The surface we are looking at is a mostly helical face of ATP synthase subunit delta from Lactobacillus johnsonii. It combines aromatic and small nonpolar side chains with several charged ones, and it extends to the loop at the start of the chain.

Here is the target: MALSREEIASRYSKALFAYAQDANSLDAVHEDMNVLLQVAKENPDMLRLLSDPIIRKNQKEEFLSSFSDKFSSETKNFLDFLLEYRRFESLTAIIEAFNTLYDEYKNIASGTAVSAIKLNEDELSRISQAYAKKYGFKELILTNKVDPSILGGIILKVGDRIIDGSIRTRLQQIREQLIENR

And here is the starting design, a three-helix minibinder of 67 residues: MKTLEELEAEVREFFSRALGPGVVSPKLIRLLAETVYDIDLEEERYAAGLSPEEVERRYRERLAARQ

A model of the two together, with the target as the first chain:
Amino acid sequence: MALSREEIASRYSKALFAYAQDANSLDAVHEDMNVLLQVAKENPDMLRLLSDPIIRKNQKEEFLSSFSDKFSSETKNFLDFLLEYRRFESLTAIIEAFNTLYDEYKNIASGTAVSAIKLNEDELSRISQAYAKKYGFKELILTNKVDPSILGGIILKVGDRIIDGSIRTRLQQIREQLIENR
Amino acid sequence: MKTLEELEAEVREFFSRALGPGVVSPKLIRLLAETVYDIDLEEERYAAGLSPEEVERRYRERLAARQ
């Protein structure tokens, strides 16, 4: 049995977070992590190449610097450290865990607004602001998912919380009451 | 397996060569060295056949002792 990638990522992400926090660079490192995640998605062999023991270390260092020199010094130092200690295979998991720590620190929530028809930007913004104010978040970032089967209303899914204000659910509750009263 | 002190010295030397002495704080150097050490130790303990529960218990004890 071995440590999971998620456990390794949790520990490295906490170290990166503490480093960025001490350097007052959390926002810059967060921006860098999101850019790096996108680069990894667009170049799926990147992690494989940086993790390959056959490729010489100086070649890996040259490749890494070709895109990392534009990052904050904290991000660059951390990436160089991951290369030195051979943990680049964990990079994606480290970024995801760092972003969770960052969001918790900034008191930012993420969620989905399910609606029968597409919501415009103003409608999403109003729902986001109302929820953030009600539950004490600084910000709620909502993605709209369209599901006509709810008939109307909105289902909010934020973390483990579900607020179901759909017409489908209200009709189901009315039907259950009519069956029970018969 | 390297001791925590050996790893800390390695991490310190790594950053000293890359950036110059004193650029990266001793606190961060120690934190990174602890991260590497704890992972290496736990992997060694798993390879030796310790249960996941025992490996986790020992990790929590190390963290508590550092605070």

All the structures and binding effects that follow were computed, and only experiments could confirm them. Each variant was made from the best design so far, which I will call the template, and compared with it.

## F14R, K27N, I39M and P52F

Together, these replacements in the binder were predicted to weaken binding greatly. In the template, Phe14 had rested on the target's Asp80, Phe81 and Glu84, Lys27 had paired with its Asp22, Ile39 had met its Leu3, Ile8 and Tyr12, and Pro52 had touched its Met1. The variant could not be placed reliably on the target, so no single replacement could be blamed.

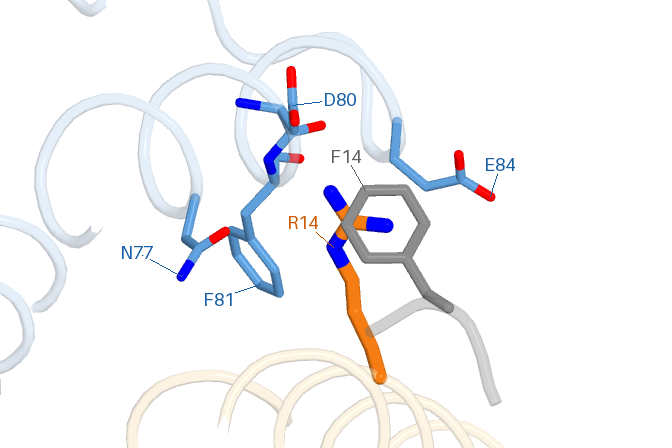
F14R beside target Asp80, Phe81 and Glu84, with the old side chain gray, the new one orange and target residues blue. These views use one predicted model apiece and draw its polar contacts as dashes; only those that persist from model to model count as bonds in the text.

## L41E, E42A, Y46R and Y59R

For this variant, predicted affinity fell relative to the template. Binder position 42 traded a salt bridge with target Arg11 for contact with target Leu3, and position 59 also let go of that arginine. The binder's Arg46 stayed on the target's opening loop, and position 41 had no lasting contact either way. Loosening around Arg11 may have mattered, although binder Asp38 took up the bridge.

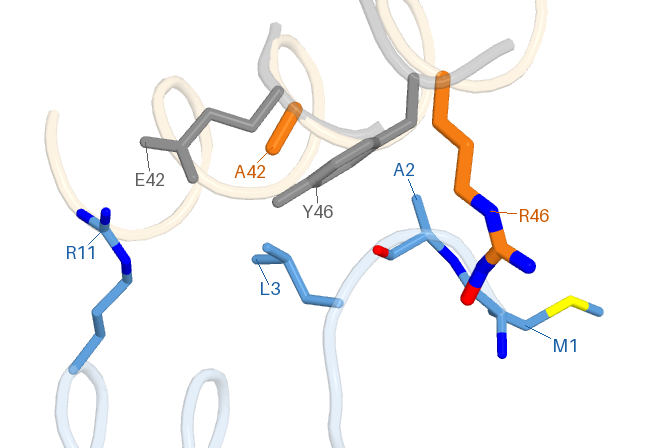
Y46R and E42A beside target Met1, Ala2, Leu3 and Arg11.

## A18R

Compared with the template, A18R was predicted to enhance affinity, and it was carried forward. Alanine, in the binder's first helix, had made no lasting contact, whereas the longer, positive arginine formed a salt bridge with target Asp80. Reaching an otherwise distant surface plausibly helped, though contacts also shifted elsewhere.

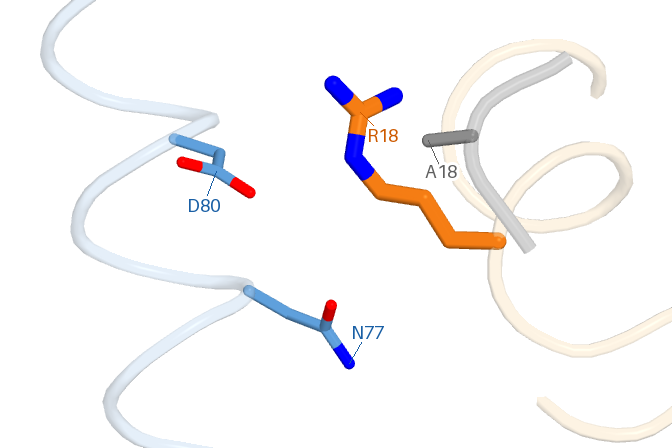
A18R beside target Asn77 and Asp80.

## L28I

The computed effect of L28I was favorable for binding, and it joined the template. This second-helix position kept its contacts with target Ala18 and Tyr19 and added target Asp22. Isoleucine branches nearer the backbone than leucine, which may have let the neighboring residues settle differently.

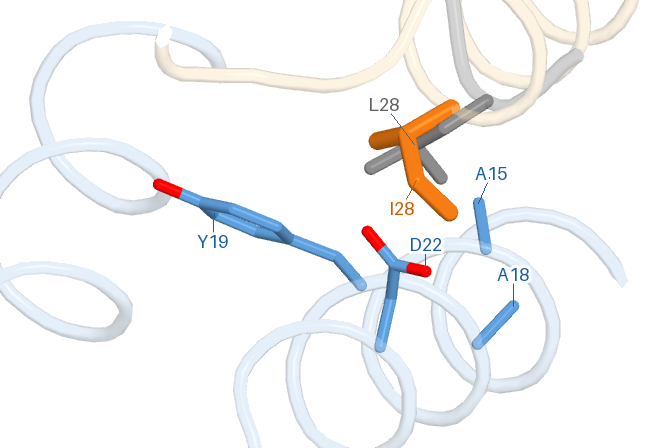
L28I beside target Ala18, Tyr19 and Asp22.

## L32F

L32F in the binder was predicted to weaken binding slightly. Leucine had touched only target Phe81, while the ring also reached target Ala15, Tyr19 and Phe78. Notice, however, that binder Phe15 lost target Asn77 and Phe81, and binder Val11 lost target Tyr85. The second helix may have gained at the expense of the first.

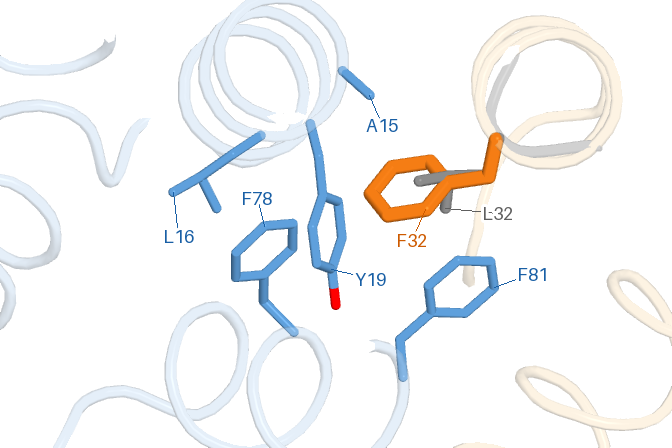
L32F among target Ala15, Tyr19, Phe78 and Phe81.

## R18L

For the R18L variant, predicted affinity stayed about level, and the template kept arginine. Salt bridges with target Glu61 and Asp80 gave way to leucine resting on target Asn77. That suggested packing could serve here as well as charge.

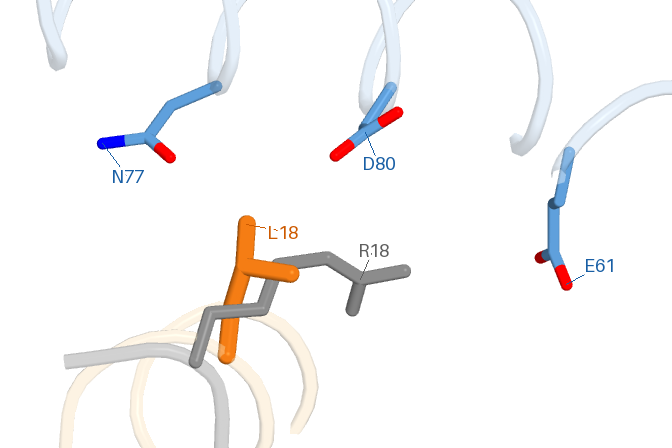
R18L beside target Glu61, Asn77 and Asp80.

## L32F, E42D, R45L and Y59R

This set was predicted to enhance affinity over the template, and all four replacements were carried forward. Binder Phe32 again spread across the target's aromatic patch, Asp42 kept the salt bridge with target Arg11, and position 45 remained without a lasting contact. Binder Arg59 lost tyrosine's hydrogen bond to Arg11 and put a like charge beside it. The contacts did not readily explain the gain, and L32F alone had been slightly unfavorable.

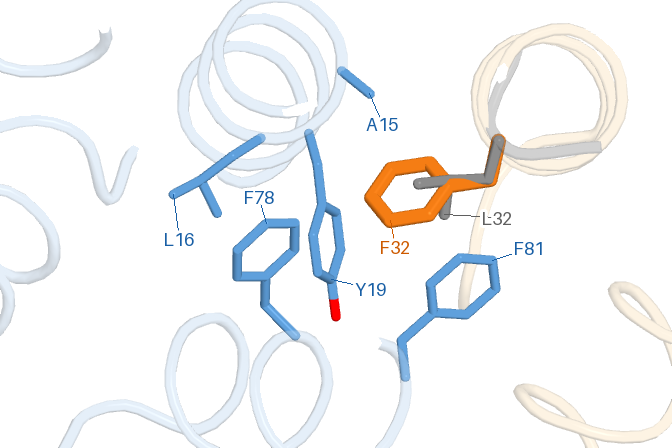
L32F among target Ala15, Tyr19, Phe78 and Phe81.

## F14V, S25D, T35W and R59W

The modelled effect here was strongly unfavorable for binding. Binder Val14 fell short of target Phe81, and Asp25 replaced a hydrogen bond to target Asp22 with a nearby like charge. Binder Trp35 extended beyond target Arg11 and Tyr12 to Lys14 and Ala15, while binder Trp59 still lay against Arg11. Repulsion and crowding were plausible causes, but could not be separated.

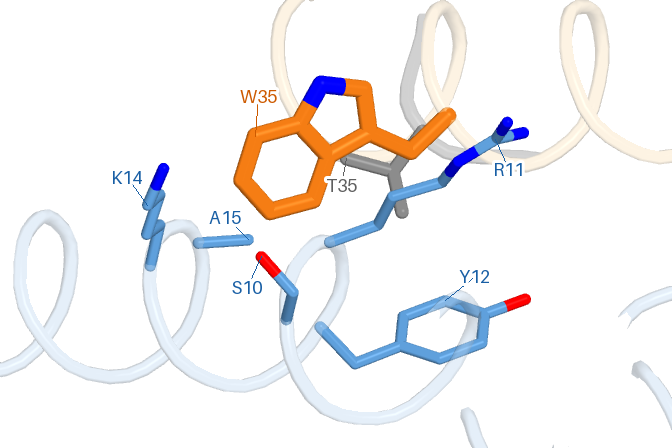
T35W beside target Arg11, Tyr12, Lys14 and Ala15.

## I39Q

I39Q in the binder was predicted to weaken binding. Isoleucine had nestled against target Leu3, Ile8, Arg11 and Tyr12. Glutamine kept Ile8 and hydrogen-bonded to target Tyr12 and Arg87, but left Leu3 and Arg11. Those bonds probably did not repay the lost packing and the cost of stripping water from an amide.

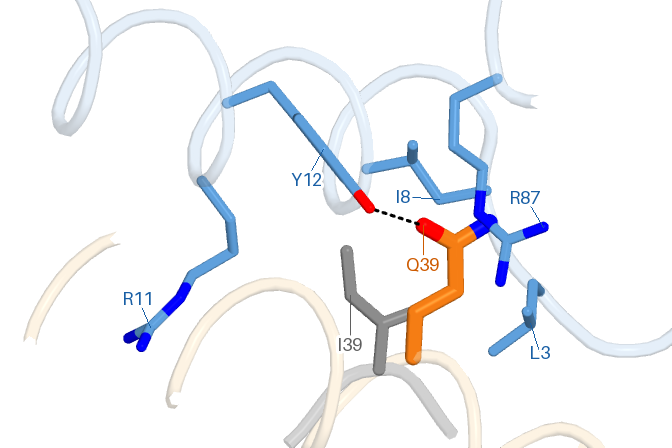
I39Q among target Leu3, Ile8, Tyr12 and Arg87.

## I28R

For the I28R variant, predicted affinity stayed about level, so the template stood. Arginine still lay along target Ala18, Tyr19 and Asp22, and added a salt bridge with Asp22. Binder Ser25 lost its hydrogen bond to that same aspartate, perhaps cancelling the benefit.

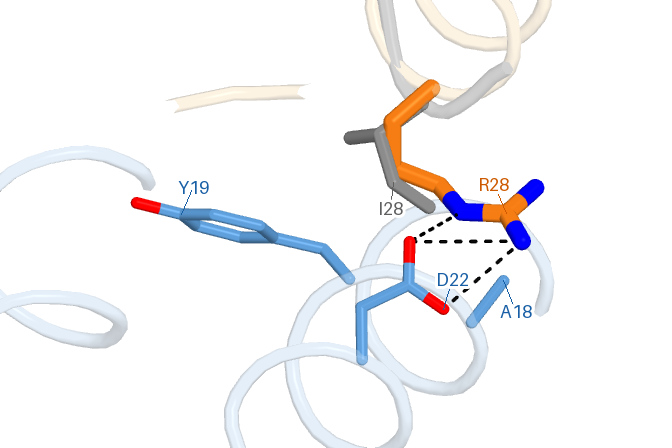
I28R beside target Ala18, Tyr19 and Asp22.

## R18Y

Compared with the template, R18Y was predicted to reduce affinity slightly. Tyrosine leaned on target Asp80 without arginine's salt bridge. Since leucine had managed without that bridge, the cost may have come from setting a bulky ring against a carboxylate.

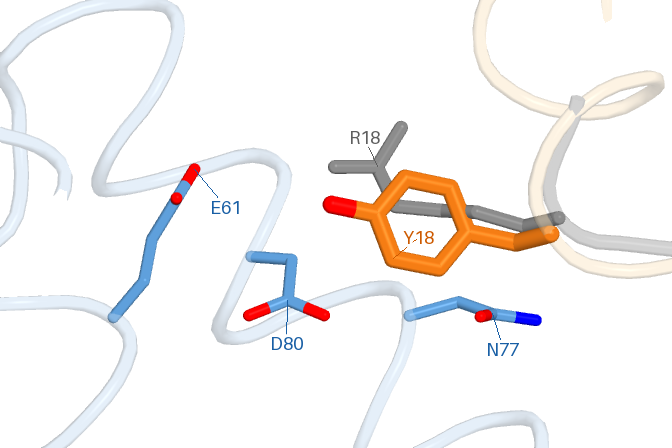
R18Y beside target Glu61, Asn77 and Asp80.

## F14E

The computed effect of F14E was roughly neutral for binding, and it was not kept. Glutamate gave up the ring's packing against target Asp80, Phe81 and Glu84, and sat near the like charge of Glu84. Binder Phe15 regained target Asn77 and Phe81, which may have compensated.

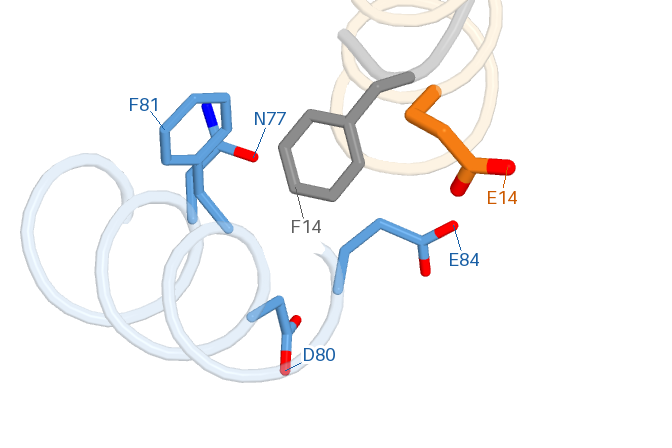
F14E beside target Asp80, Phe81 and Glu84.

## I28D, F32L, E34N and Y46R

These replacements were predicted to leave binding much as it was, and none was adopted. Binder Asp28 brought a like charge toward target Asp22, Leu32 retained only target Phe81, and position 34 stayed out of steady contact. New salt bridges, from binder Arg46 to target Glu7 and binder Arg18 to target Glu61, may have balanced any cost.

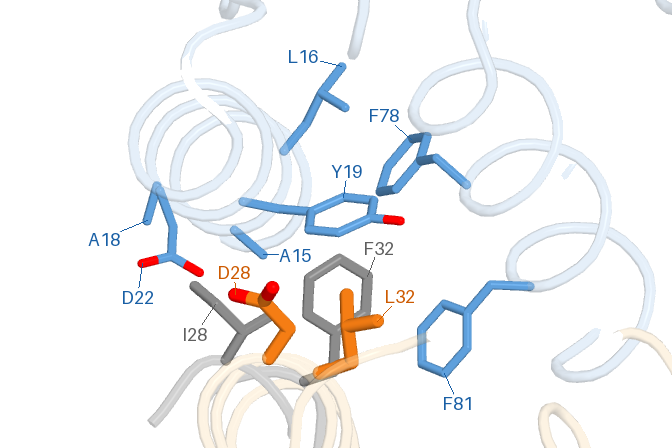
F32L and I28D beside target Tyr19, Asp22, Phe78 and Phe81.

## I28A

For the I28A variant, predicted affinity held about level, and isoleucine stayed. Alanine kept target Tyr19 but lost target Ala18 and Asp22. Those contacts therefore seemed dispensable, leaving isoleucine's earlier advantage over leucine without a clear explanation.

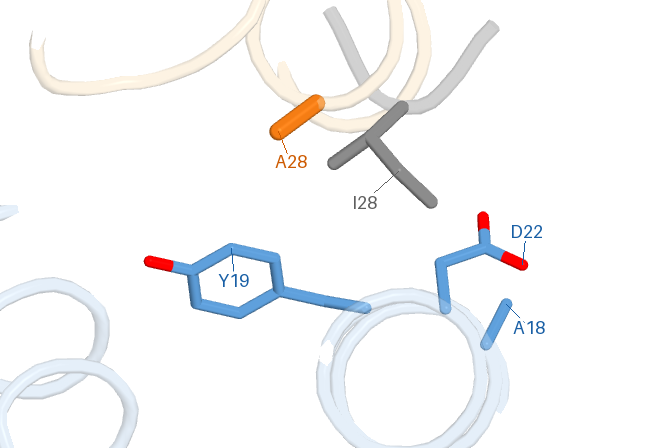
I28A beside target Ala18, Tyr19 and Asp22.

## R18V, F32L, D42E and L63K

This combination was expected to roughly preserve affinity, and the template was unchanged. Binder Val18 lost the bridge to target Asp80, and Leu32 drew back to target Phe81 alone. Binder Glu42 held target Arg11 and added target Leu3, while position 63 made no lasting contact. Binder Phe15 returned to target Asn77 and Phe81, possibly offsetting the losses.

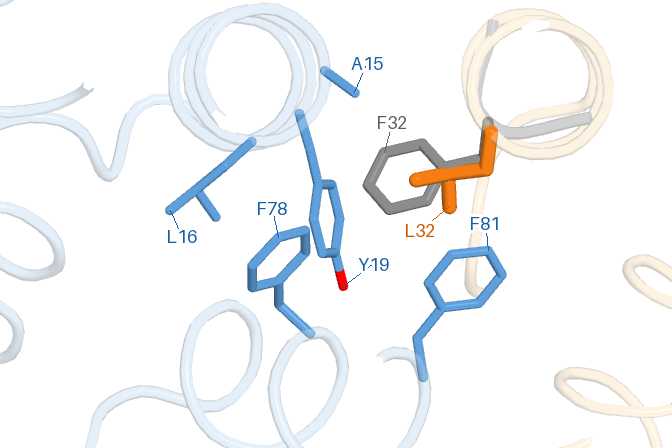
F32L among target Ala15, Tyr19, Phe78 and Phe81.

## I39V

The modelled effect of I39V was about neutral for binding, and it was not carried forward. Valine lost target Ile8 but held target Leu3, Arg11 and Tyr12. Set beside glutamine, this suggested that nonpolar character mattered more than exact size.

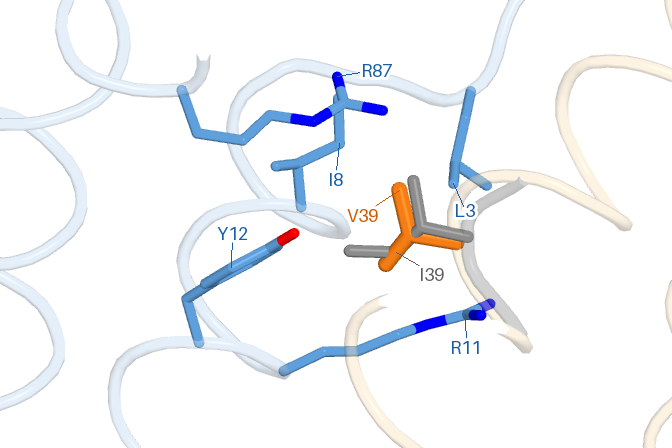
I39V among target Leu3, Ile8, Arg11 and Tyr12.

## F32M

F32M in the binder was predicted to leave binding about the same, so phenylalanine remained. Methionine lost target Phe78 but still covered target Ala15, Tyr19 and Phe81. A flexible nonpolar chain could apparently stand in for the ring.

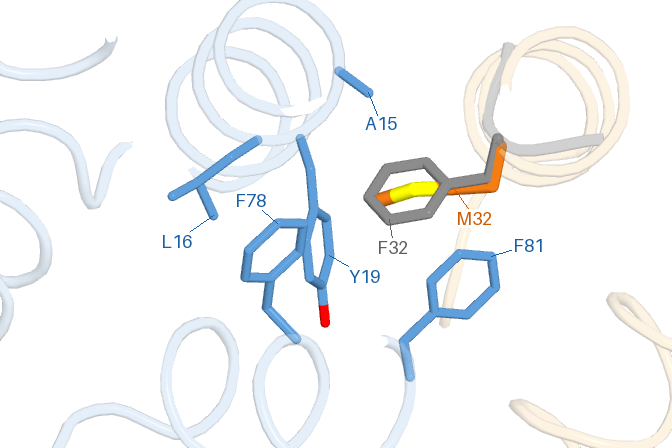
F32M among target Ala15, Tyr19, Phe78 and Phe81.

## The design and its target

The best design overall carried A18R, L28I, L32F, E42D, R45L and Y59R, and was predicted to bind far better than the start, with a confidently modelled interface.

Here is its sequence: MKTLEELEAEVREFFSRRLGPGVVSPKIIRLFAETVYDIDLDEELYAAGLSPEEVERRRRERLAARQ

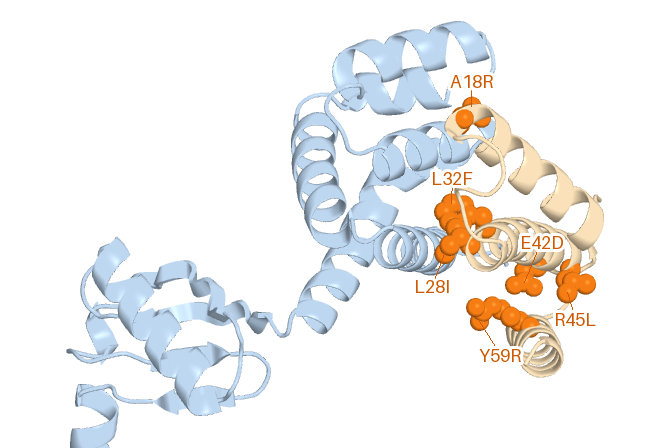
The final complex, with the target pale blue, the binder pale orange and side chains that differ from the start as orange spheres.

So what did this target want? The predictions favored nonpolar packing from the binder's second helix: isoleucine or valine at 39 against target Leu3 and Tyr12, and leucine, methionine or phenylalanine at 32 against target Phe81. Binder Glu10, Val11 and Val36 also met the patch around target Phe81 and Tyr85, but were never varied.

Every template kept an acid at binder position 42 for target Arg11, threonine at 35, and tyrosine at 46 on the target's opening loop, though these were only changed in groups. At binder position 18 the predictions favored arginine or leucine, able to reach target Asp80 or Asn77. Position 28 preferred isoleucine to leucine yet accepted very different side chains, and position 14 tolerated glutamate.

The predictions argued against polar glutamine at 39 and, mildly, tyrosine at 18. Less certainly, since the replacements came together, they disfavored a bulky ring at 35 and an acid at 25 facing target Asp22.